# Reshaping a nanobody against an isochorismatase-like protein

The target is an isochorismatase-like domain-containing protein from the cyanobacterial family Nostocaceae. The binder is a 113-residue nanobody, and both chains are numbered sequentially, without an antibody numbering scheme.

Target sequence: MSEILLVVDMQNGFMPNKCRHIIPTVIKLIERFLEAGKLVEFTKFINTADSNYVKLIHWSSLIREPETSIIDELQPYIHNIFDKPYYSAFTENFSSFILINQISKIYLCGVETDSCIFKTAIDSFERGIEPVIIEDACFSAGGQQAHDAGIFLLKRNIGKNQIQMSNQILENIS

Starting nanobody: QVQLQESGGGLVQAGGSLRLSCAASGNPDDILFIGWYRQAPGKEREFVAAILRNGMANYADSVKGRFTISRDNAKNTVYLQMNSLKPEDTAVYYCASSAFEYWGQGTQVTVSS

Structure prediction before any mutation:
């Protein structure tokens, strides 16, 4: 049974100053997973001008480079990227990757706690794959209130034991 | 706390080779990852290659097949073997530890045509 660290949407267009504090923790997790020979995968949200994000939320970021590019700090760690046009990581390609590699647990870090992280965790849960949220390695451009709301709902919907801190994860990997 | 010292730079003709070294010391968790970056005059710093203690390596597309990174864990030293050098490889080369927290002073590589 295999586990992965999924680094969600750590892209220039999502990294205003209030989200950047998670970067050192995300890097530490990536390095420890890779050193242990575990899988680390990355997602990239790609918006389009005709999307509901533009039409309904009036949000037109993440359509083109440089906004869509994963931040420079993470570039040395990237082997593979799963593009997605929506909140959830569960595209056809990612779902196939999960099945082929027999992934039973997904550790989630990145942005945004209350959107892409949330939807990916719910989808993972409903597919019988254990989602683990690394709380101090996630954040939201909506600020602390949005992050806290996301964590609150995740505890209710995937279980409080699935919300963990990075130091708990790092201790078990060593 | 972490110390990084680059060496091995110099002047070389296009098509030639150089071997850079990065001697690292410090907390093992802070030097788990060592990467090479470069900065040409008037350009932003760019990633070149990196290696973990377990030997896993990654390369920028511009250097794949020409550069090889390796690591001697007993000496905490990382090597960058640069082959088939091009004038475009001219830059100051820096080694860095995890999270861009610690950087060496840099070593100049100049590739003449």
């Amino acid at each position: 049974m295999s586990e992965i660290l999924l680094v969600v949407d750590m892209q220039n267009g999502f990294m205003p100053n209030k989200c950047r504090h998670i970067i050192p923790t995300v890097i530490k997790l990536i390095e420890r997973f890779l050193e242990a020979g575990k899988l680390v995968e990355f997602t990239k949200f790609i918006n389009t001008a005709d999307s509901n994000y533009v039409k309904l939320i009036h949000w037109s970021s993440l359509i083109r480079e440089p906004e869509t590019s994963i931040i420079d700090e993470l570039q040395p760690y990237i082997h593979n990227i799963f593009d997605k046009p929506y909140y959830s990581a569960f595209t056809e390609n990612f779902s196939s990757f999960i099945l082929i590699n027999q992934i039973s647990k997904i550790y989630l870090c990145g942005v945004e706690t209350d959107s892409c992280i949330f939807k990916t965790a719910i989808d993972s849960f409903e597919r019988g794959i254990e989602p683990v949220i690394i709380e101090d390695a996630c954040f939201s451009a909506g600020g602390q209130q949005a992050h806290d709301a996301g964590i609150f709902l995740l505890k209710r919907n995937i279980g409080k034991n699935q919300i963990q801190m990075s130091n708990q994860i790092l201790e078990n990997i060593s | 706390q972490v110390q990084l010292q680059e060496s091995g730079g110099g002047l070389v003709q296009a098509g030639g080779s150089l071997r850079l070294s990065c001697a690292a010391s410090g907390n093992p968790d802070d030097i788990l990852f060592i990467g090479w970056y470069r900065q040409a005059p008037g350009k932003e710093r760019e990633f070149v290659a990196a290696i973990l203690r377990n030997g896993m390596a990654n390369y920028a597309d511009s250097v794949k097949g020409r550069f090889t990174i390796s690591r001697d864990n007993a000496k905490n030293t990382v090597y960058l073997q640069m082959n088939s050098l091009k004038p475009e490889d001219t830059a100051v080369y820096y080694c860095a530890s995890s999270a861009f927290e610690y950087w060496g002073q840099g070593t100049q590589v100049t590739v003449s045509s």

The site on the target combines a helical stretch carrying Glu31, Leu34 and Glu35 with helical Asp72, Gln75, Pro76 and Tyr77 and the loop residues Ile78 and His79. All structures and binding effects here are computed estimates that only experiments could confirm.

Each round makes replacements in the nanobody and compares the result with the reference, the best design so far.

## Round 1: Leu32Phe and Asn58Gly

Leu32Phe with Asn58Gly is computed to be strongly unfavorable. In the starting design, Leu32 in CDR1 rests against the target's Glu31 and Glu35, while Asn58 in CDR2 hydrogen bonds to the backbone of target Pro76 and Ile78. The variant has no reliable docking position. Glycine cannot make those side-chain bonds, a plausible cost, though the two replacements are not separated here.

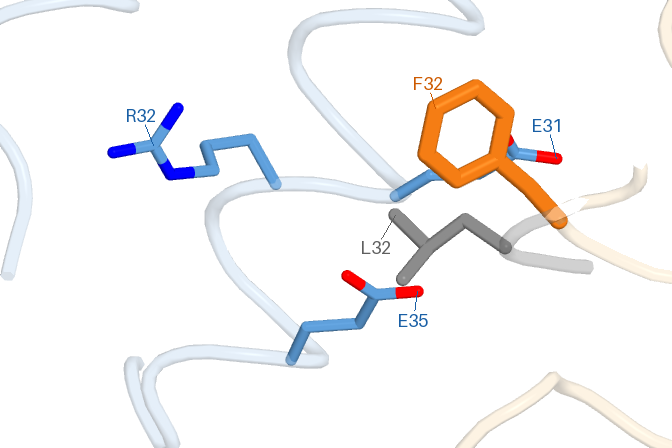
Leu32Phe beside target Glu31, Arg32 and Glu35, with the old side chain gray, the new one orange and target residues blue. In every panel, a dashed line is a polar contact in that particular model; the text follows the consensus of the predictions, so the two can differ.

## Round 2: Phe33Ala and Met56Asn

The computed effect of Phe33Ala and Met56Asn is also strongly unfavorable. Phe33 in CDR1 lies against the target's Glu31, Pro76 and Tyr77, and Met56 in CDR2 covers target Leu34. Both replacements remove nonpolar surface, which may be why the model cannot place this variant with confidence.

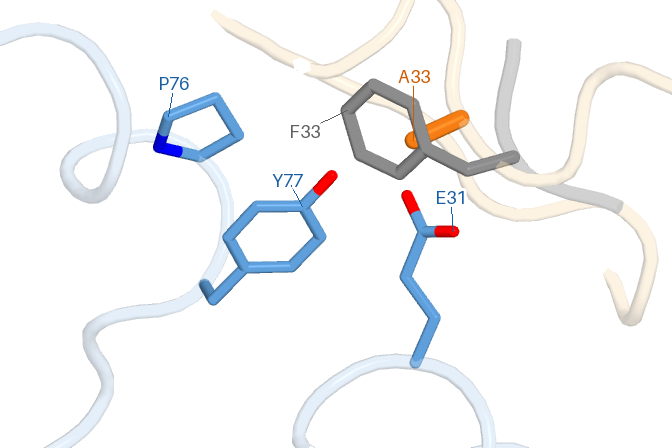
Phe33Ala near target Glu31, Pro76 and Tyr77.

## Round 3: Leu32Phe and Phe100Ser

Leu32Phe combined with Phe100Ser is computed to be favorable, and this design becomes the reference. Phe32 keeps leucine's contacts with the target's Glu31 and Glu35 and adds Leu34 and Tyr77, nonpolar partners that suit an aromatic ring. In CDR3, Ser100 gives up phenylalanine's contact with target Glu73 and finds no lasting partner.

The nanobody also shifts. Its Phe47, Ala50 and Asn58 gain contacts with target Gln75, Pro76 and Ile78, respectively. Meanwhile, Phe33 leaves target Glu31, Leu52 loosens from Leu34, and Arg53 loses a backbone hydrogen bond to Glu35. The improvement belongs to the pair of replacements together.

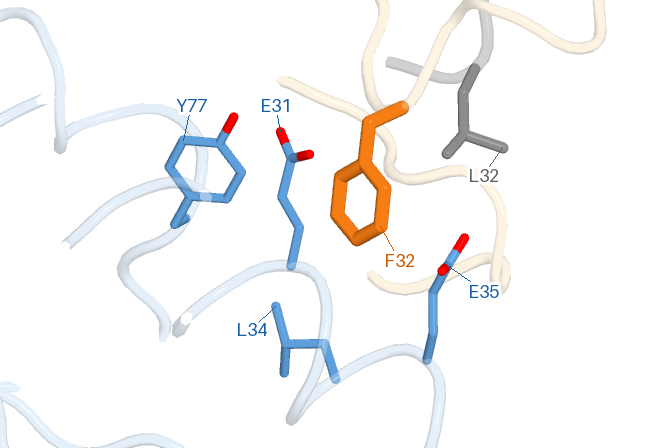
Leu32Phe among target Glu31, Leu34, Glu35 and Tyr77, with the old binder overlaid on the new pose.

## Round 4: Met56Arg

Met56Arg is computed to be unfavorable. Methionine sits against the target's Leu34 and His79, whereas arginine hydrogen bonds to the backbone of target Tyr77. Nearby, the nanobody's Asn58 loses its contact with Ile78 and its hydrogen bond to His79. One new bond apparently does not repay the lost packing and the disturbed neighbor.

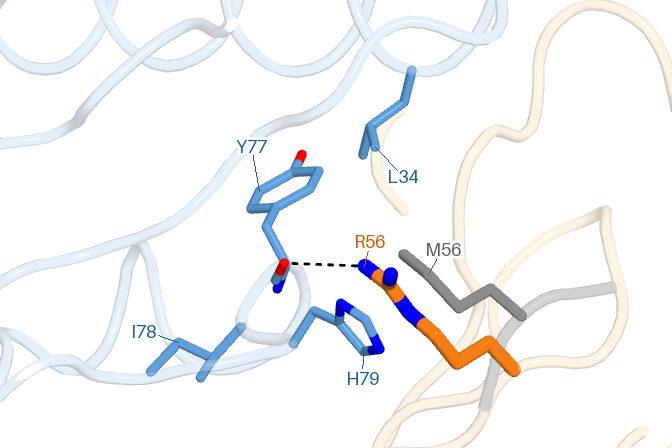
Met56Arg near target Leu34, Tyr77, Ile78 and His79.

## Round 5: Phe32Arg and Arg53Tyr

Together, Phe32Arg and Arg53Tyr are computed to be highly unfavorable. In the reference, Arg53 in CDR2 forms a salt bridge with the target's Glu35, which neutral tyrosine cannot do. Arginine at 32 puts a charge near the target's glutamates but sacrifices the ring against Leu34 and Tyr77. No dependable binding geometry emerges, and either loss could contribute.

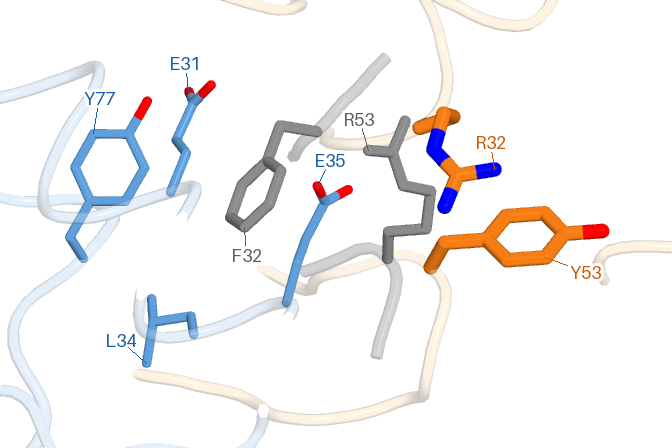
Phe32Arg and Arg53Tyr overlaid on the earlier pose, with target Glu31, Leu34, Glu35 and Tyr77.

## Round 6: Phe32Ile and Leu52Phe

For Phe32Ile with Leu52Phe, the computed result is strongly unfavorable. Leu52 in CDR2 only grazes the target's Leu34 and Pro76, but enlarging it while shrinking residue 32 leaves the docking uncertain. Both positions stay hydrophobic, which suggests that shape matters too.

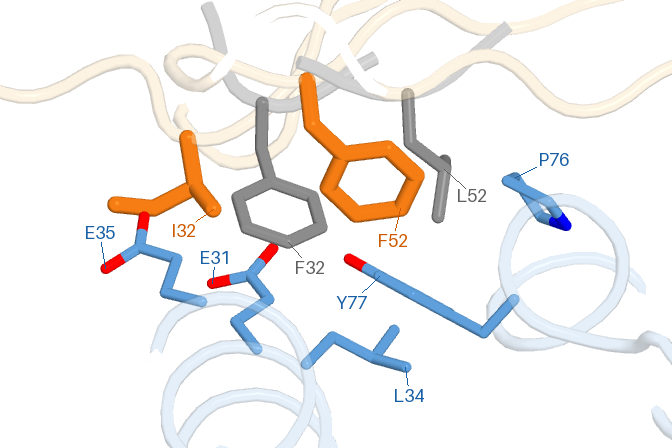
Phe32Ile and Leu52Phe near target Glu31, Leu34, Glu35, Pro76 and Tyr77.

## Round 7: Ser100Asn

Ser100Asn alone is computed to be strongly unfavorable. Serine has no persistent contact with the target, yet the asparagine variant cannot be placed reliably. The contacts do not explain this result.

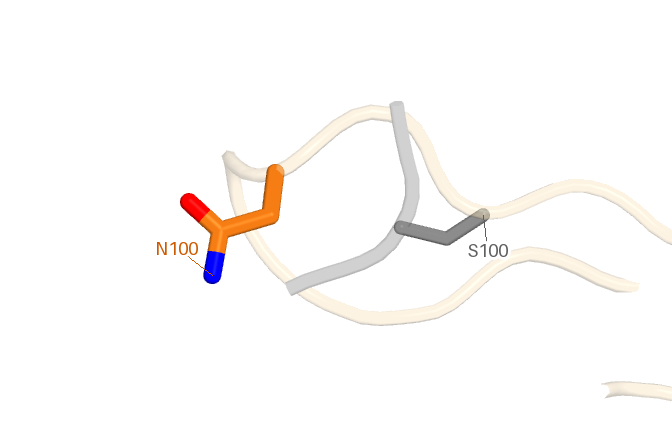
Ser100Asn overlaid on the earlier pose, with no target residue close enough to draw.

## Round 8: Ala50Ile and Asn58Asp

Ala50Ile plus Asn58Asp is computed to be very unfavorable. Ala50 in CDR2 sits against the target's Pro76. Asn58 hydrogen bonds to that proline's backbone and to His79, and touches both Ile78 and His79. The variant's position is unresolved. Isoleucine may crowd the proline, and aspartate cannot donate a hydrogen bond to a backbone carbonyl as asparagine can.

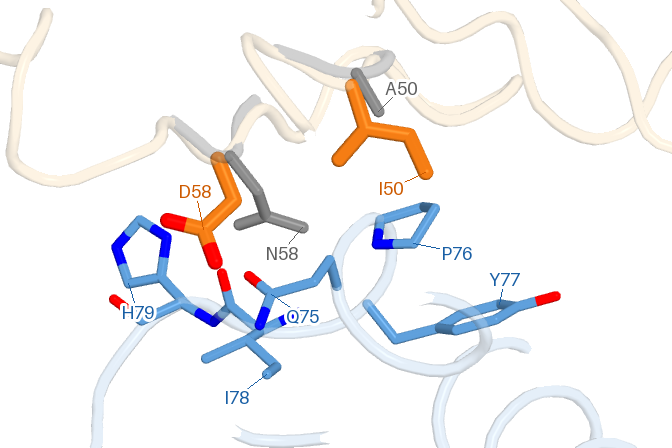
Ala50Ile and Asn58Asp overlaid on the earlier pose, beside target Gln75 through His79.

## Round 9: Phe32Leu and Phe33Arg

The pairing of Phe32Leu and Phe33Arg is computed to be strongly unfavorable. It removes both CDR1 rings, which share the target's Tyr77 and individually cover Leu34 and Pro76. No convincing complex results, perhaps because a smaller side chain and a charged one cover this nonpolar patch poorly.

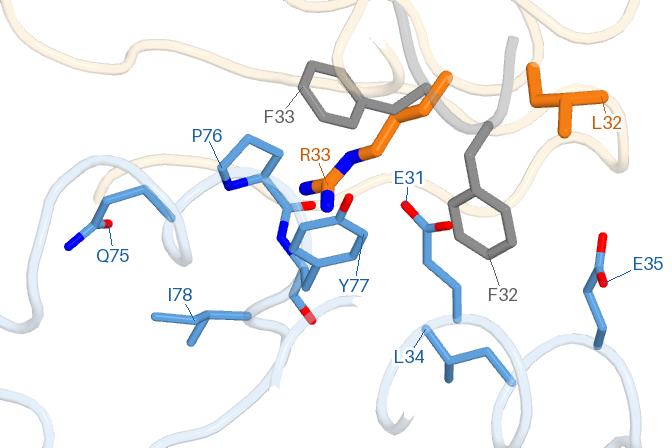
Phe32Leu and Phe33Arg overlaid on the earlier pose, with target residues including Glu31, Leu34, Pro76 and Tyr77.

## Round 10: Phe32Asn and Asn58Trp

With Phe32Asn and Asn58Trp, the computed change is sharply unfavorable. A small polar group replaces the ring against the target's Leu34 and Tyr77, while a bulky ring replaces the amide bonded to Pro76 and His79. Either mismatch could account for the lack of a trustworthy docked structure.

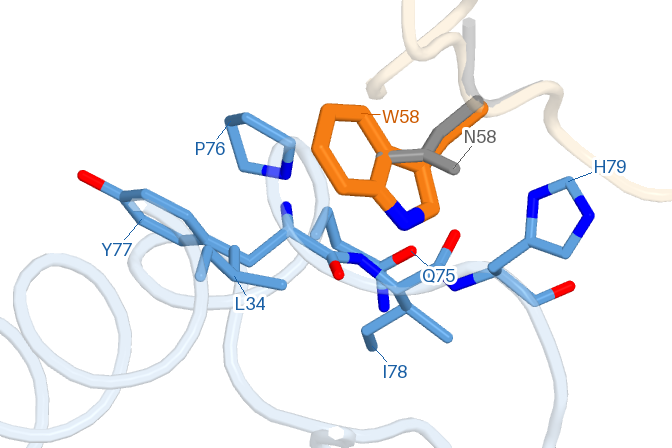
Asn58Trp overlaid on the earlier pose, near target Leu34 and Gln75 through His79.

## Round 11: Met56Gln and Asn58Ser

Met56Gln with Asn58Ser is computed to be unfavorable. Gln56 only brushes the target's Leu34, Tyr77, Ile78 and His79, where methionine packed against Leu34 and His79. Ser58 keeps the hydrogen bond to the Pro76 backbone and touches that residue, but no longer reaches Ile78 or His79. The nanobody's Asp61 also comes close to target Glu65, pairing like charges. Thinner contacts and repulsion may both contribute.

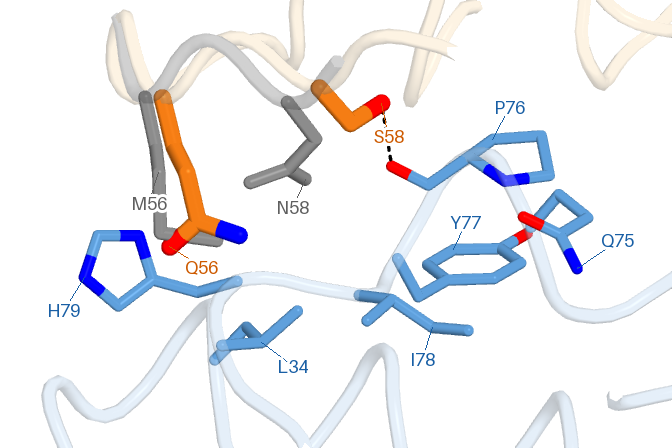
Met56Gln and Asn58Ser near target Leu34 and Gln75 through His79.

## Round 12: Phe32Trp and Asn58Leu

Phe32Trp alongside Asn58Leu is computed to be strongly unfavorable. Tryptophan keeps an aromatic ring at 32, though a larger one. Leucine is close to asparagine in size but cannot make its hydrogen bonds to the target's Pro76 and His79. With the docking uncertain, this pair cannot show whether tryptophan alone would fit.

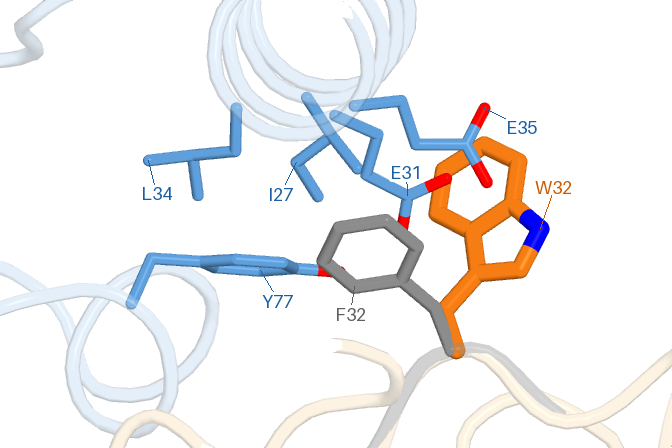
Phe32Trp overlaid on the earlier pose, among target Ile27, Glu31, Leu34, Glu35 and Tyr77.

## Round 13: Arg53Ile and Asn54Trp

The computed outcome of Arg53Ile and Asn54Trp is strongly unfavorable. In CDR2, Trp54 settles against the target's Leu34 and Glu35, where asparagine only skimmed Leu34. Ile53, however, loses the salt bridge to Glu35 and makes no stable contact. The lost charge pair may outweigh the new packing, or tryptophan may be too bulky.

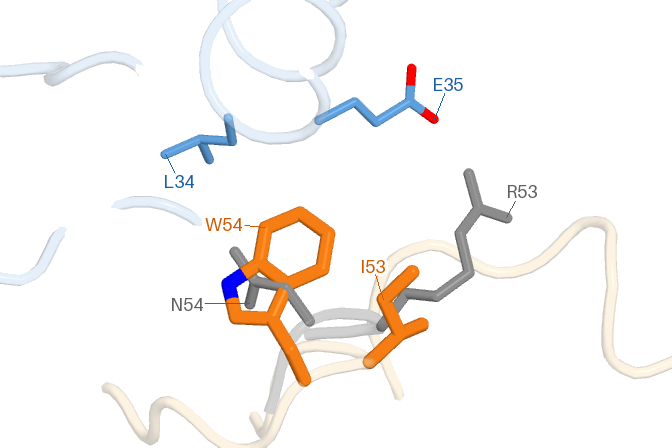
Arg53Ile and Asn54Trp beside target Leu34 and Glu35.

## Round 14: Phe32Leu and Leu52Asn

Phe32Leu with Leu52Asn is computed to be highly unfavorable. Residue 32 loses the ring that reaches the target's Leu34 and Tyr77, and residue 52 turns polar beside Leu34 and Pro76. The model finds no secure placement, possibly because less nonpolar surface faces this patch.

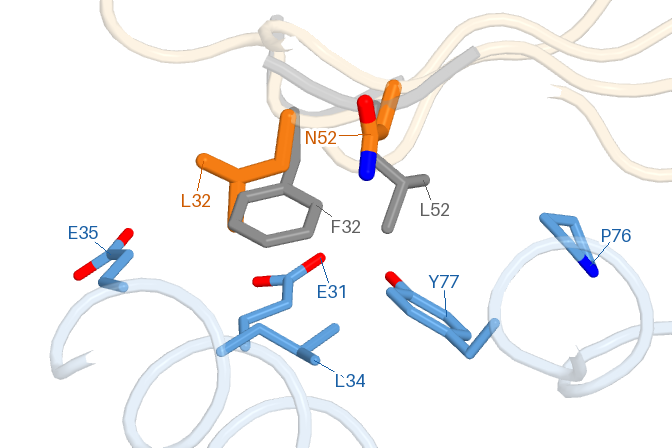
Phe32Leu and Leu52Asn near target Glu31, Leu34, Glu35, Pro76 and Tyr77.

## Round 15: Phe32Ile and Ser100Phe

Combining Phe32Ile and Ser100Phe is computed to be strongly unfavorable. Ile32 retains only target Glu35 from the ring's partners, and Phe100 again touches target Glu73.

Several starting contacts return: the nanobody's Phe33 meets target Glu31, while Leu52 packs against Leu34 and Asn54 bonds to its backbone. The contacts that Phe47, Ala50 and Asn58 gained in round 3 disappear. This reversal suggests that positions 32 and 100, singly or jointly, influence how the whole nanobody sits.

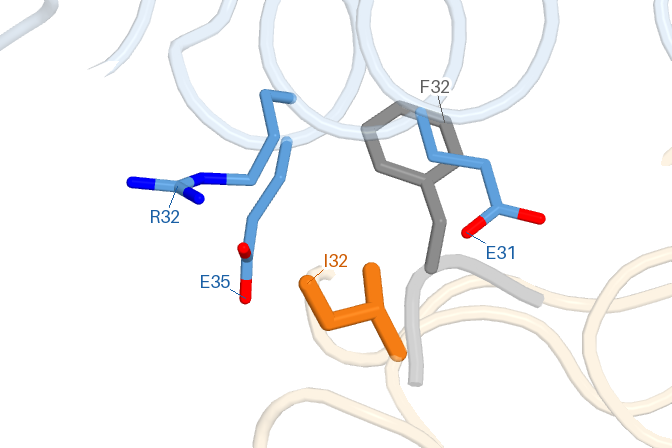
Phe32Ile near target Glu31, Arg32 and Glu35, with the old binder overlaid on the new pose.

## Round 16: Asn54Val

Asn54Val is computed to be favorable and joins Phe32 and Ser100 in the new reference. Where asparagine hardly reached the target's Leu34, valine packs against both Leu34 and Glu35. A compact nonpolar group plausibly suits the leucine and the carbon portion of the glutamate side chain. Tryptophan reached the same partners in round 13, but valine does so with less bulk and with the Arg53 salt bridge intact.

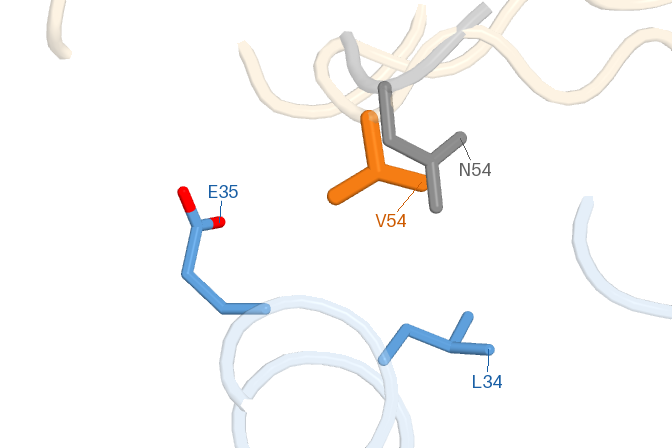
Asn54Val beside target Leu34 and Glu35.

## Round 17: Phe33Ala

On its own, Phe33Ala is computed to be strongly unfavorable. Alanine still touches the target's Tyr77 but loses Pro76, and the nanobody's Asn58 loses Ile78. Tyr37 gains a hydrogen bond to the backbone of target Asp72, and Leu52 gains contact with Tyr77, but these do not compensate. The ring's cover over Pro76 appears hard to replace.

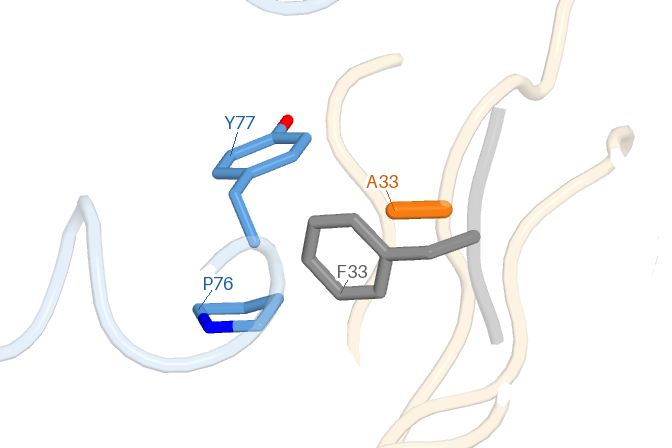
Phe33Ala beside target Pro76 and Tyr77.

## What this target wants from a binder

The best design is the round 16 reference, carrying Leu32Phe, Asn54Val and Phe100Ser. It is computed to be far more favorable than the start, with a confidently predicted interface.

Final nanobody: QVQLQESGGGLVQAGGSLRLSCAASGNPDDIFFIGWYRQAPGKEREFVAAILRVGMANYADSVKGRFTISRDNAKNTVYLQMNSLKPEDTAVYYCASSASEYWGQGTQVTVSS

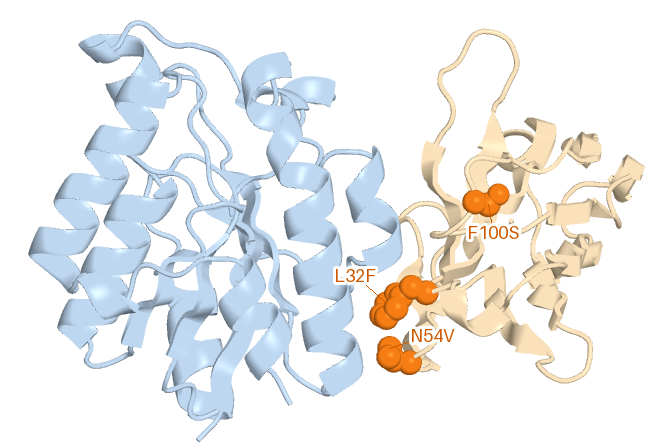
The final complex, with the target pale blue, the binder pale orange and side chains that differ from the start as orange spheres.

The predictions favor nonpolar cover for the target's Leu34, Pro76 and Tyr77. The nanobody's Phe32 spans Glu31, Leu34 and Tyr77, and Phe33 covers Pro76 and Tyr77. Framework Phe47 lies against Gln75 and Pro76, small Ala50 against Pro76, and compact Val54 against Leu34 and Glu35. Single replacements support Phe33 and Val54 directly, while Phe32 is only ever changed alongside another residue.

Around this patch, the predictions favor a positive charge at 53 to pair with target Glu35, and asparagine at 58 to hydrogen bond with the Pro76 backbone and His79. That evidence also comes from paired replacements. Methionine at 56 does better than arginine, and serine at 100 does better than asparagine despite having no lasting target contact.

The predictions argue against removing the CDR1 rings, making residue 56 charged or polar, or giving up the salt bridge and the Asn58 hydrogen bonds in exchange for bulk or new contacts elsewhere.